Researcher: The target is a 14-3-3 domain-containing protein, and the binder is a nanobody, numbered sequentially along its chain rather than by an antibody scheme.

Target sequence: MSTVDKEELVQKAKLAEQSERYDDMAQAMKSVTETGVELSNEERNLLSVAYKNVVGARRSSWRVISSIEQKTEASARKQQLAREYRERVEKELREICYEVLRFK

Starting nanobody: QWQLVESGGGLVQAGGSLRLSCTASGFALEDYLVAWYRQTAGNEREWVAFILIGIPIEYAKSVKGRFTISRDNAKNTVYLQMNSLKPEDTAVYYCATFMEDEDGEWRLHWGQGTPVTVSS

Modelled complex:
Amino acid sequence: MSTVDKEELVQKAKLAEQSERYDDMAQAMKSVTETGVELSNEERNLLSVAYKNVVGARRSSWRVISSIEQKTEASARKQQLAREYRERVEKELREICYEVLRFK
Amino acid sequence: QWQLVESGGGLVQAGGSLRLSCTASGFALEDYLVAWYRQTAGNEREWVAFILIGIPIEYAKSVKGRFTISRDNAKNTVYLQMNSLKPEDTAVYYCATFMEDEDGEWRLHWGQGTPVTVSS
């Protein structure tokens, strides 16, 4: 990956941050880390902001869905839908955790 | 000021058990990603396990079935129960958490480590 490609990814991350599209931001900064080049202080901050937000969003979603699942135990169909959605959010969160654990 | 302090390491014979503790002060561990890593001399730190409320606990293949991670929120502590220990498990064990530092950057924060030696 060339230096121009990294600069483009960093600019995409900044645009994603400004538009509050943190999943896009995290993906852009993950791609920067995959270049293998040591991150600048600015790039580290962008990575930090992106992953703080994507982890936080999944944890927030998980708490809401879990509460709904507990409150709907009288409706098996509604409870099953909530459980399935919670499990999807859990899979997303697990993948994000593995990405965070690989950062240096 | 925040701290992570590992404890419980020591010398044990192969097949034995140890329980490691990672206790936080200055912040609550409850909602943070907490991981155990280990490091042998001359090598990079190797991920061992992690725990985060809301997802299944995950283990590295080399320790799955032998190690168990758990949490006691009242004590602000994460444990690593290590059973059926092998000489290959000899390492310094570190706990780490993903959290905001004093400059506002989110990164892994490490304890000082606790050494474990498994004799053959």

Where is the site?

Modeller: It lies on the target's helices, combining a largely hydrophobic patch at L93, C97, Y98, V100 and L101 with polar residues such as S48, K52, R59 and R94. All structures and binding effects here are computed predictions, not laboratory measurements. Each variant is compared with the template, the best design so far.

Researcher: F50 in CDR2 rests against the target's C97, Y98 and L101. Does F50L weaken the interaction?

Modeller: Yes, it is predicted to weaken it, so the template stays. The variant has no reliable placement on the target. Leucine is still hydrophobic, but it may cover this patch less well than the flat ring.

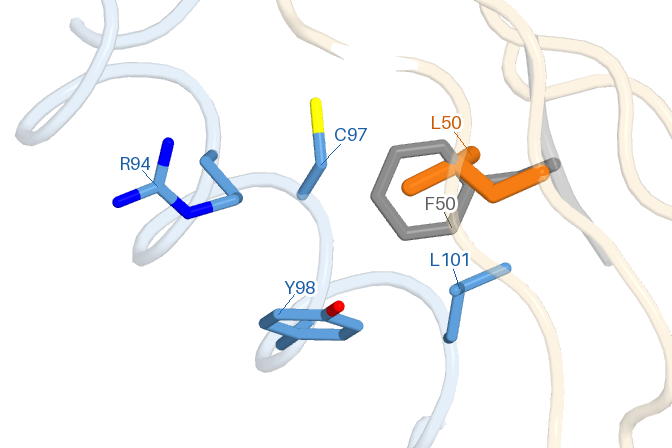
F50L is shown with the old side chain in gray, the new one in orange, and target residues R94, C97, Y98 and L101 in blue. In every panel, a dashed line is a polar contact in that particular model; the text goes by what most predictions agree on, which may be fewer bonds.

Researcher: E105 in CDR3 only grazes the target's R44, N45 and S48. Quick check on E105Y: gain, loss, or wash?

Modeller: A predicted gain, and the swap enters the template. Y105 lies against the target's N45, so the broad ring probably offers packing that the flexible glutamate lacks.

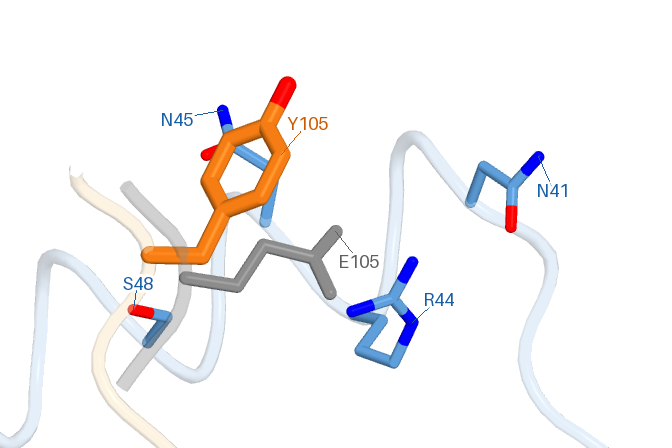
E105Y is shown beside target residues N41, R44, N45 and S48.

Researcher: I55 in CDR2 touches the target's E90, L93, R94 and C97. Is I55V worth pursuing?

Modeller: Not for binding; the prediction is about the same, and the template keeps isoleucine. The shorter valine still reaches the target's L93 and R94, which may be the packing that matters most here.

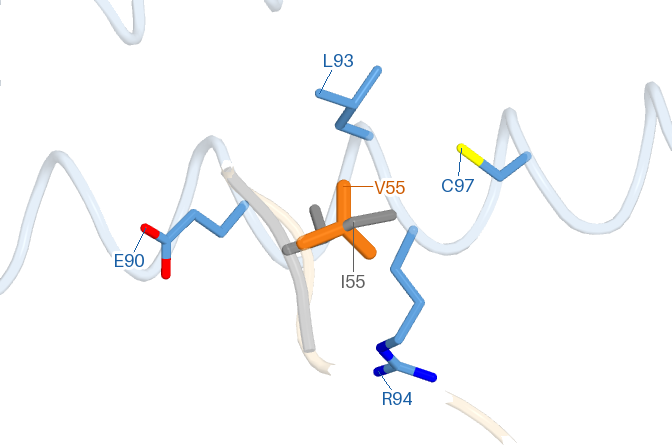
I55V is shown with target residues E90, L93, R94 and C97.

Researcher: The backbone of G54 in CDR2 hydrogen-bonds to the target's W62, while F98 in CDR3 contacts the target's Y51 and V100. Does G54I with F98E weaken the interaction?

Modeller: Yes, predicted binding falls sharply, and the pair is dropped. No dependable bound arrangement emerges. Isoleucine may strain a turn suited to glycine, and glutamate puts charge against a nonpolar surface, but either could be responsible.

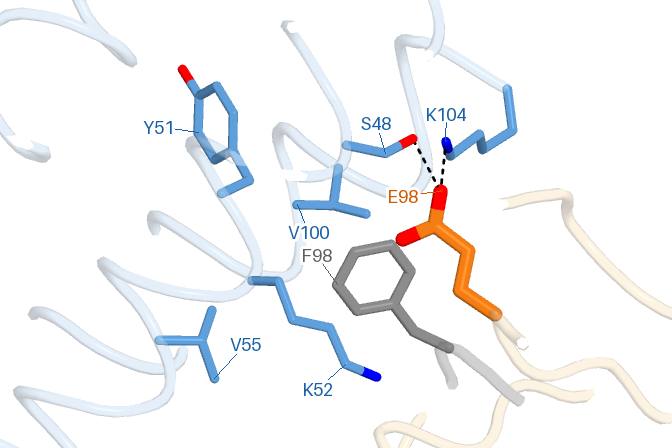
F98E is shown among target residues including Y51, K52, V55 and V100.

Researcher: Back in CDR2, F50 meets the target's C97, Y98 and L101, and I55 its E90, L93, R94 and C97. F50W with I55F: gain, loss, or wash?

Modeller: A predicted loss, leaving the template as it is. The complex is too uncertain to read contacts from. Both swaps add bulk, so crowding is plausible at either position.

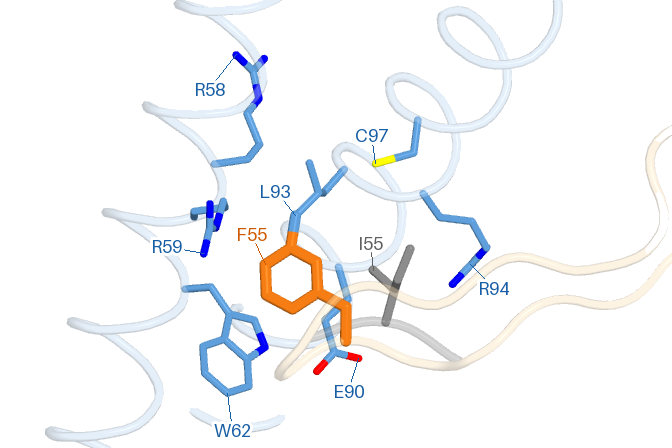
I55F is shown among target residues including W62, E90, L93 and R94.

Researcher: E58 in CDR2 lies against the target's R94 and Y98, hydrogen-bonding to the latter. L108 in CDR3 just brushes the target's V100, L101 and F103. Is E58T with L108S worth pursuing?

Modeller: No, it is expected to bind far worse, and it cannot be placed with confidence. Threonine may fall short of the hydrogen bond, while serine removes nonpolar surface. Their effects are not separated.

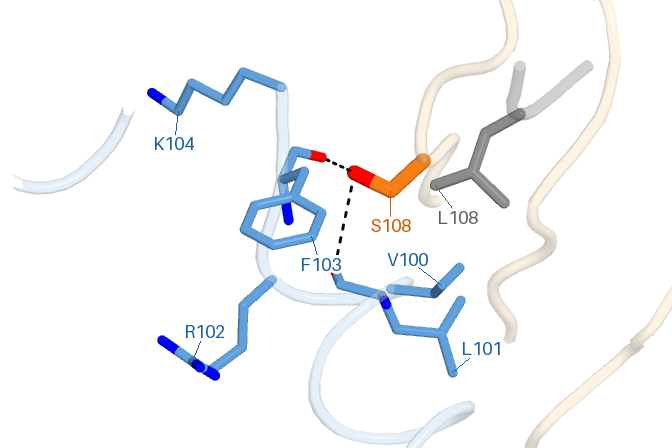
L108S is shown near target residues V100 through K104.

Researcher: P56 and I57 in CDR2 make no consistent contact with the target. Does P56S with I57P weaken the interaction?

Modeller: No, the modelled interaction tightens, and both swaps join the template. S56 hydrogen-bonds to the target's R94, and the binder's A35 now meets the target's L101. P57 still has no lasting contact. The new hydroxyl may help directly, and moving the proline may reshape the loop, so the credit belongs to the pair.

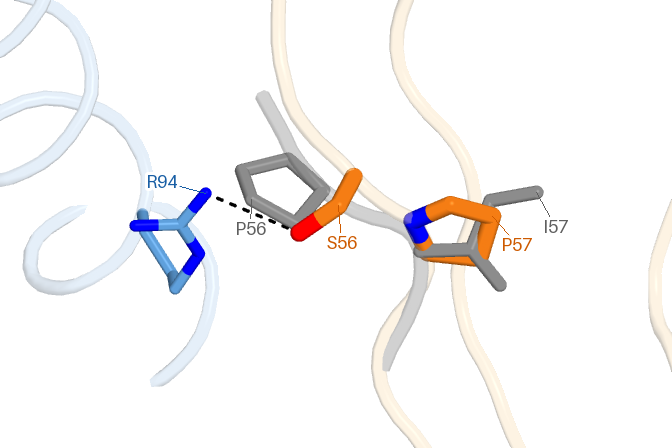
P56S and I57P are shown with target residue R94.

Researcher: The binder's E58 now has a salt bridge to the target's R94, besides its hydrogen bond to Y98. W106 in CDR3 leans on the target's K52 and makes a backbone hydrogen bond to its S48. E58Y with W106E: gain, loss, or wash?

Modeller: A large predicted loss. Y58 still touches the target's R94 and Y98, but without those polar bonds, and the binder's S56 loses its bond too. E106 keeps the tryptophan's contacts. Losing the polar network is a likely cause, though removing the large ring may also cost something.

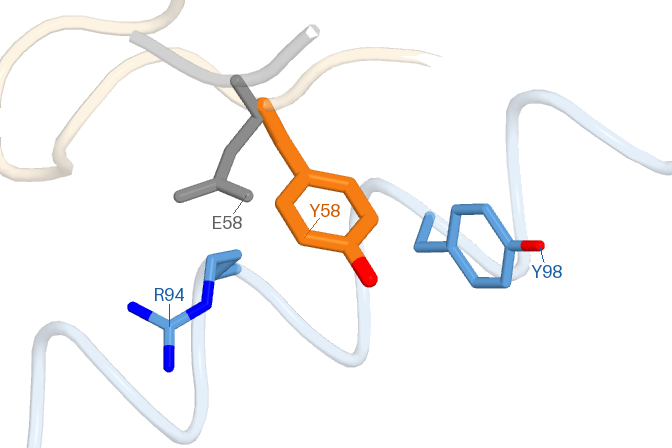
E58Y is shown with target residues R94 and Y98.

Researcher: E58I changes that same partner of the target's R94 and Y98, and L108M changes a leucine now resting on the target's L101. Is this pair worth pursuing?

Modeller: No, it is predicted to bind worse. I58 keeps the packing but cannot make glutamate's polar bonds, and M108 only skims the target's V100. The binder's S56 and A35 also lose their contacts. Packing alone seems a poor substitute for the acid, although methionine may share the blame.

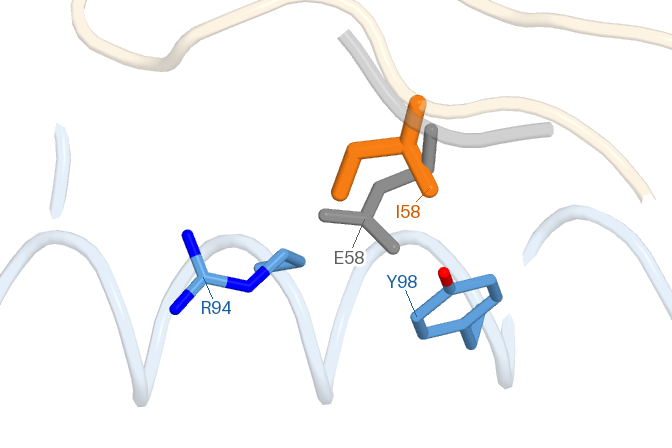
E58I is shown beside target residues R94 and Y98.

Researcher: The binder's F50 covers the target's C97, Y98 and L101, and its Y105 sits against the target's N45. Does F50G with Y105F weaken the interaction?

Modeller: Yes, severely in the prediction, which yields no trustworthy complex. Glycine removes a whole ring from the hydrophobic patch, whereas Y105F removes only a hydroxyl. Given F50L, I suspect position 50, but this variant does not isolate it.

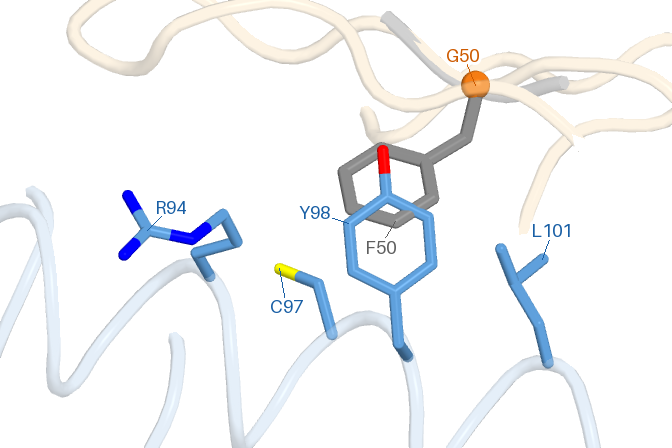
F50G is shown with target residues R94, C97, Y98 and L101.

Researcher: Take E58W with W106S, changing the acid bonded to the target's R94 and Y98 and the tryptophan contacting its S48 and K52. Gain, loss, or wash?

Modeller: A heavy computed loss. W58 retains only packing against the target's R94, S106 scarcely reaches the target's S48, and the binder's S56 loses its hydrogen bond. Added bulk in CDR2 apparently cannot make up for the missing polar bonds and CDR3 packing.

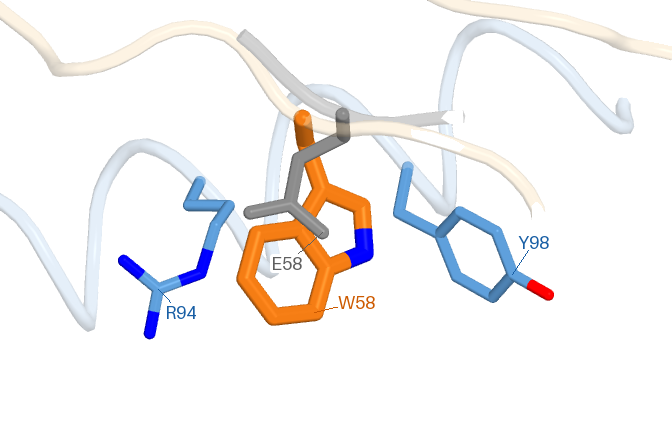
E58W is shown next to target residues R94 and Y98.

Researcher: In this template, I55 touches the target's E90 and R94, and F50 still meets its C97, Y98 and L101. Is F50Y with I55Y worth pursuing?

Modeller: No, predicted binding is far worse, and the nanobody's position is unresolved. Y50 might bury a hydroxyl without a partner, or Y55 might be too large for its space.

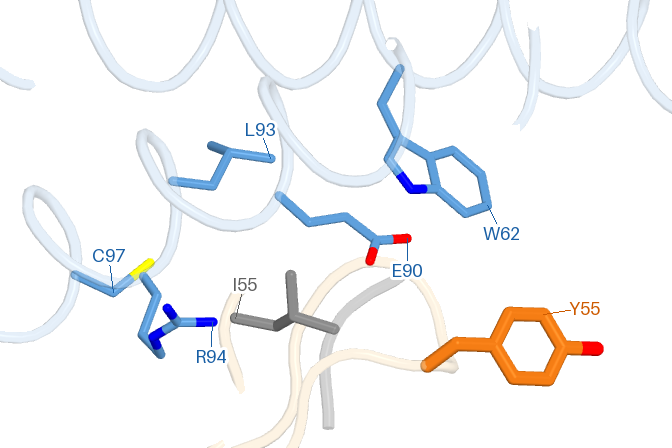
I55Y is shown with target residues W62, E90, L93, R94 and C97.

Researcher: E58D alone shortens the acid that bonds to the target's R94 and Y98. Does it weaken the interaction?

Modeller: No, the predicted interaction is essentially unaffected, and E58 stays. D58 keeps both the salt bridge and the hydrogen bond. The binder's S56 adds a backbone bond to the target's R94, while its A35 and L108 lose their packing against the target's L101. This suggests the carboxylate matters more than side-chain length.

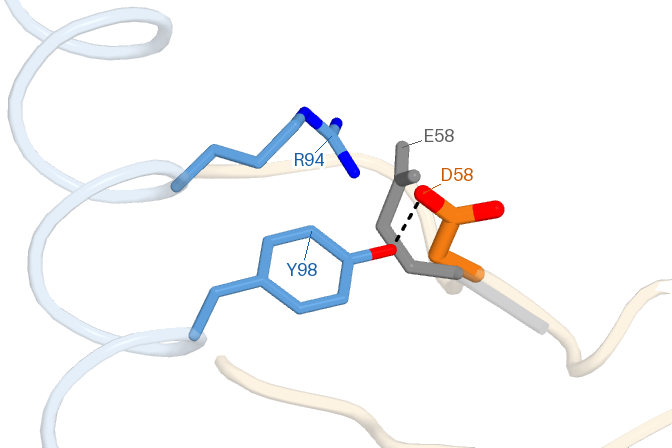
E58D is shown with target residues R94 and Y98.

Researcher: L33 in CDR1 nestles against the target's C97, V100 and L101. L33Y: gain, loss, or wash?

Modeller: A large loss in predicted binding. Y33 still touches the target's C97 and V100, but it, A35 and framework Y37 all lose packing against the target's L101. The binder's L52 shifts from the target's L93 to C97, and its F98 picks up the target's S48 and K52. The larger ring probably pushes the interface out of its close fit.

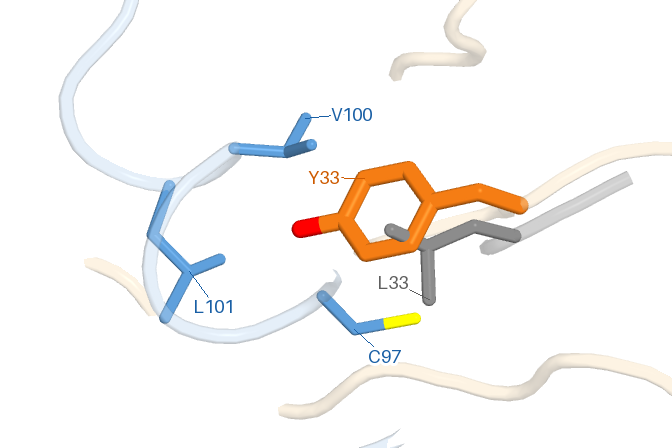
L33Y is shown with target residues C97, V100 and L101.

Researcher: Y32 in CDR1 has no stable target contact, and I53 in CDR2 only grazes the target's R59. Is Y32L with I53T worth pursuing?

Modeller: Yes, it is predicted to bind better and becomes the template. L32 makes no stable contact either, and T53 remains at the edge of the target's R59. The contacts do not explain this gain.

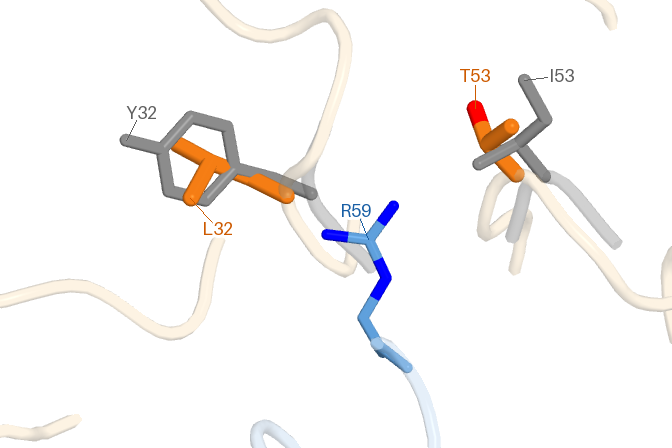
I53T and Y32L are shown with target residue R59.

Researcher: Neither M99 nor D103 in CDR3 consistently touches the target. Does M99L with D103S weaken the interaction?

Modeller: No, the computed interaction tightens, and both swaps are kept. Neither new residue holds a contact itself, but nearby E100 gains a salt bridge and G104 a backbone hydrogen bond, both to the target's K52. The binder's Y105 adds packing against the target's S48, while its L33 and F98 lose the target's V100 and Y51, respectively. The pair may help CDR3 settle into a more suitable shape.

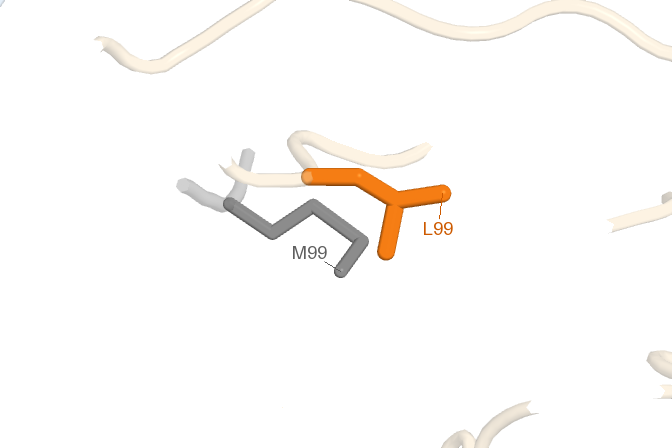
M99L is shown with no target residue close enough to be drawn.

Researcher: Which design is best overall?

Modeller: That latest template, carrying Y32L, I53T, P56S, I57P, M99L, D103S and E105Y. It is predicted to bind far better than the start, with a confidently modelled interface.

Final sequence: QWQLVESGGGLVQAGGSLRLSCTASGFALEDLLVAWYRQTAGNEREWVAFILTGISPEYAKSVKGRFTISRDNAKNTVYLQMNSLKPEDTAVYYCATFLEDESGYWRLHWGQGTPVTVSS

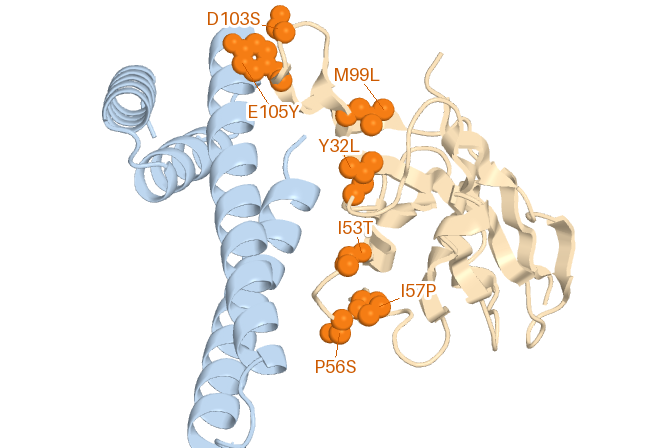
The whole final complex is shown with the target in pale blue, the binder in pale orange, and side chains that differ from the start as orange spheres.

Researcher: What does this target want from a binder?

Modeller: The predictions favor closely fitted hydrophobic side chains over the target's C97, Y98 and L101: phenylalanine at binder position 50 and leucine at 33, surrounded by A35, Y37 and W47. Position 55 accepts isoleucine or valine. Around the target's R94, they favor either acid at binder position 58, along with the S56 and P57 pair.

In CDR3, the favored design puts Y105 against the target's N45, S48 and V49, keeps the binder's aromatic F98 and W106, and pairs its E100 with the target's K52. Loop positions with little direct contact also deserve attention, since paired swaps there improve predicted binding.

The predictions argue against tyrosine at binder position 33 and against replacing F50. With less certainty, because these swaps come in pairs, they also disfavor rings at 55, losing the acid at 58, and stripping the rings from 98 or 106.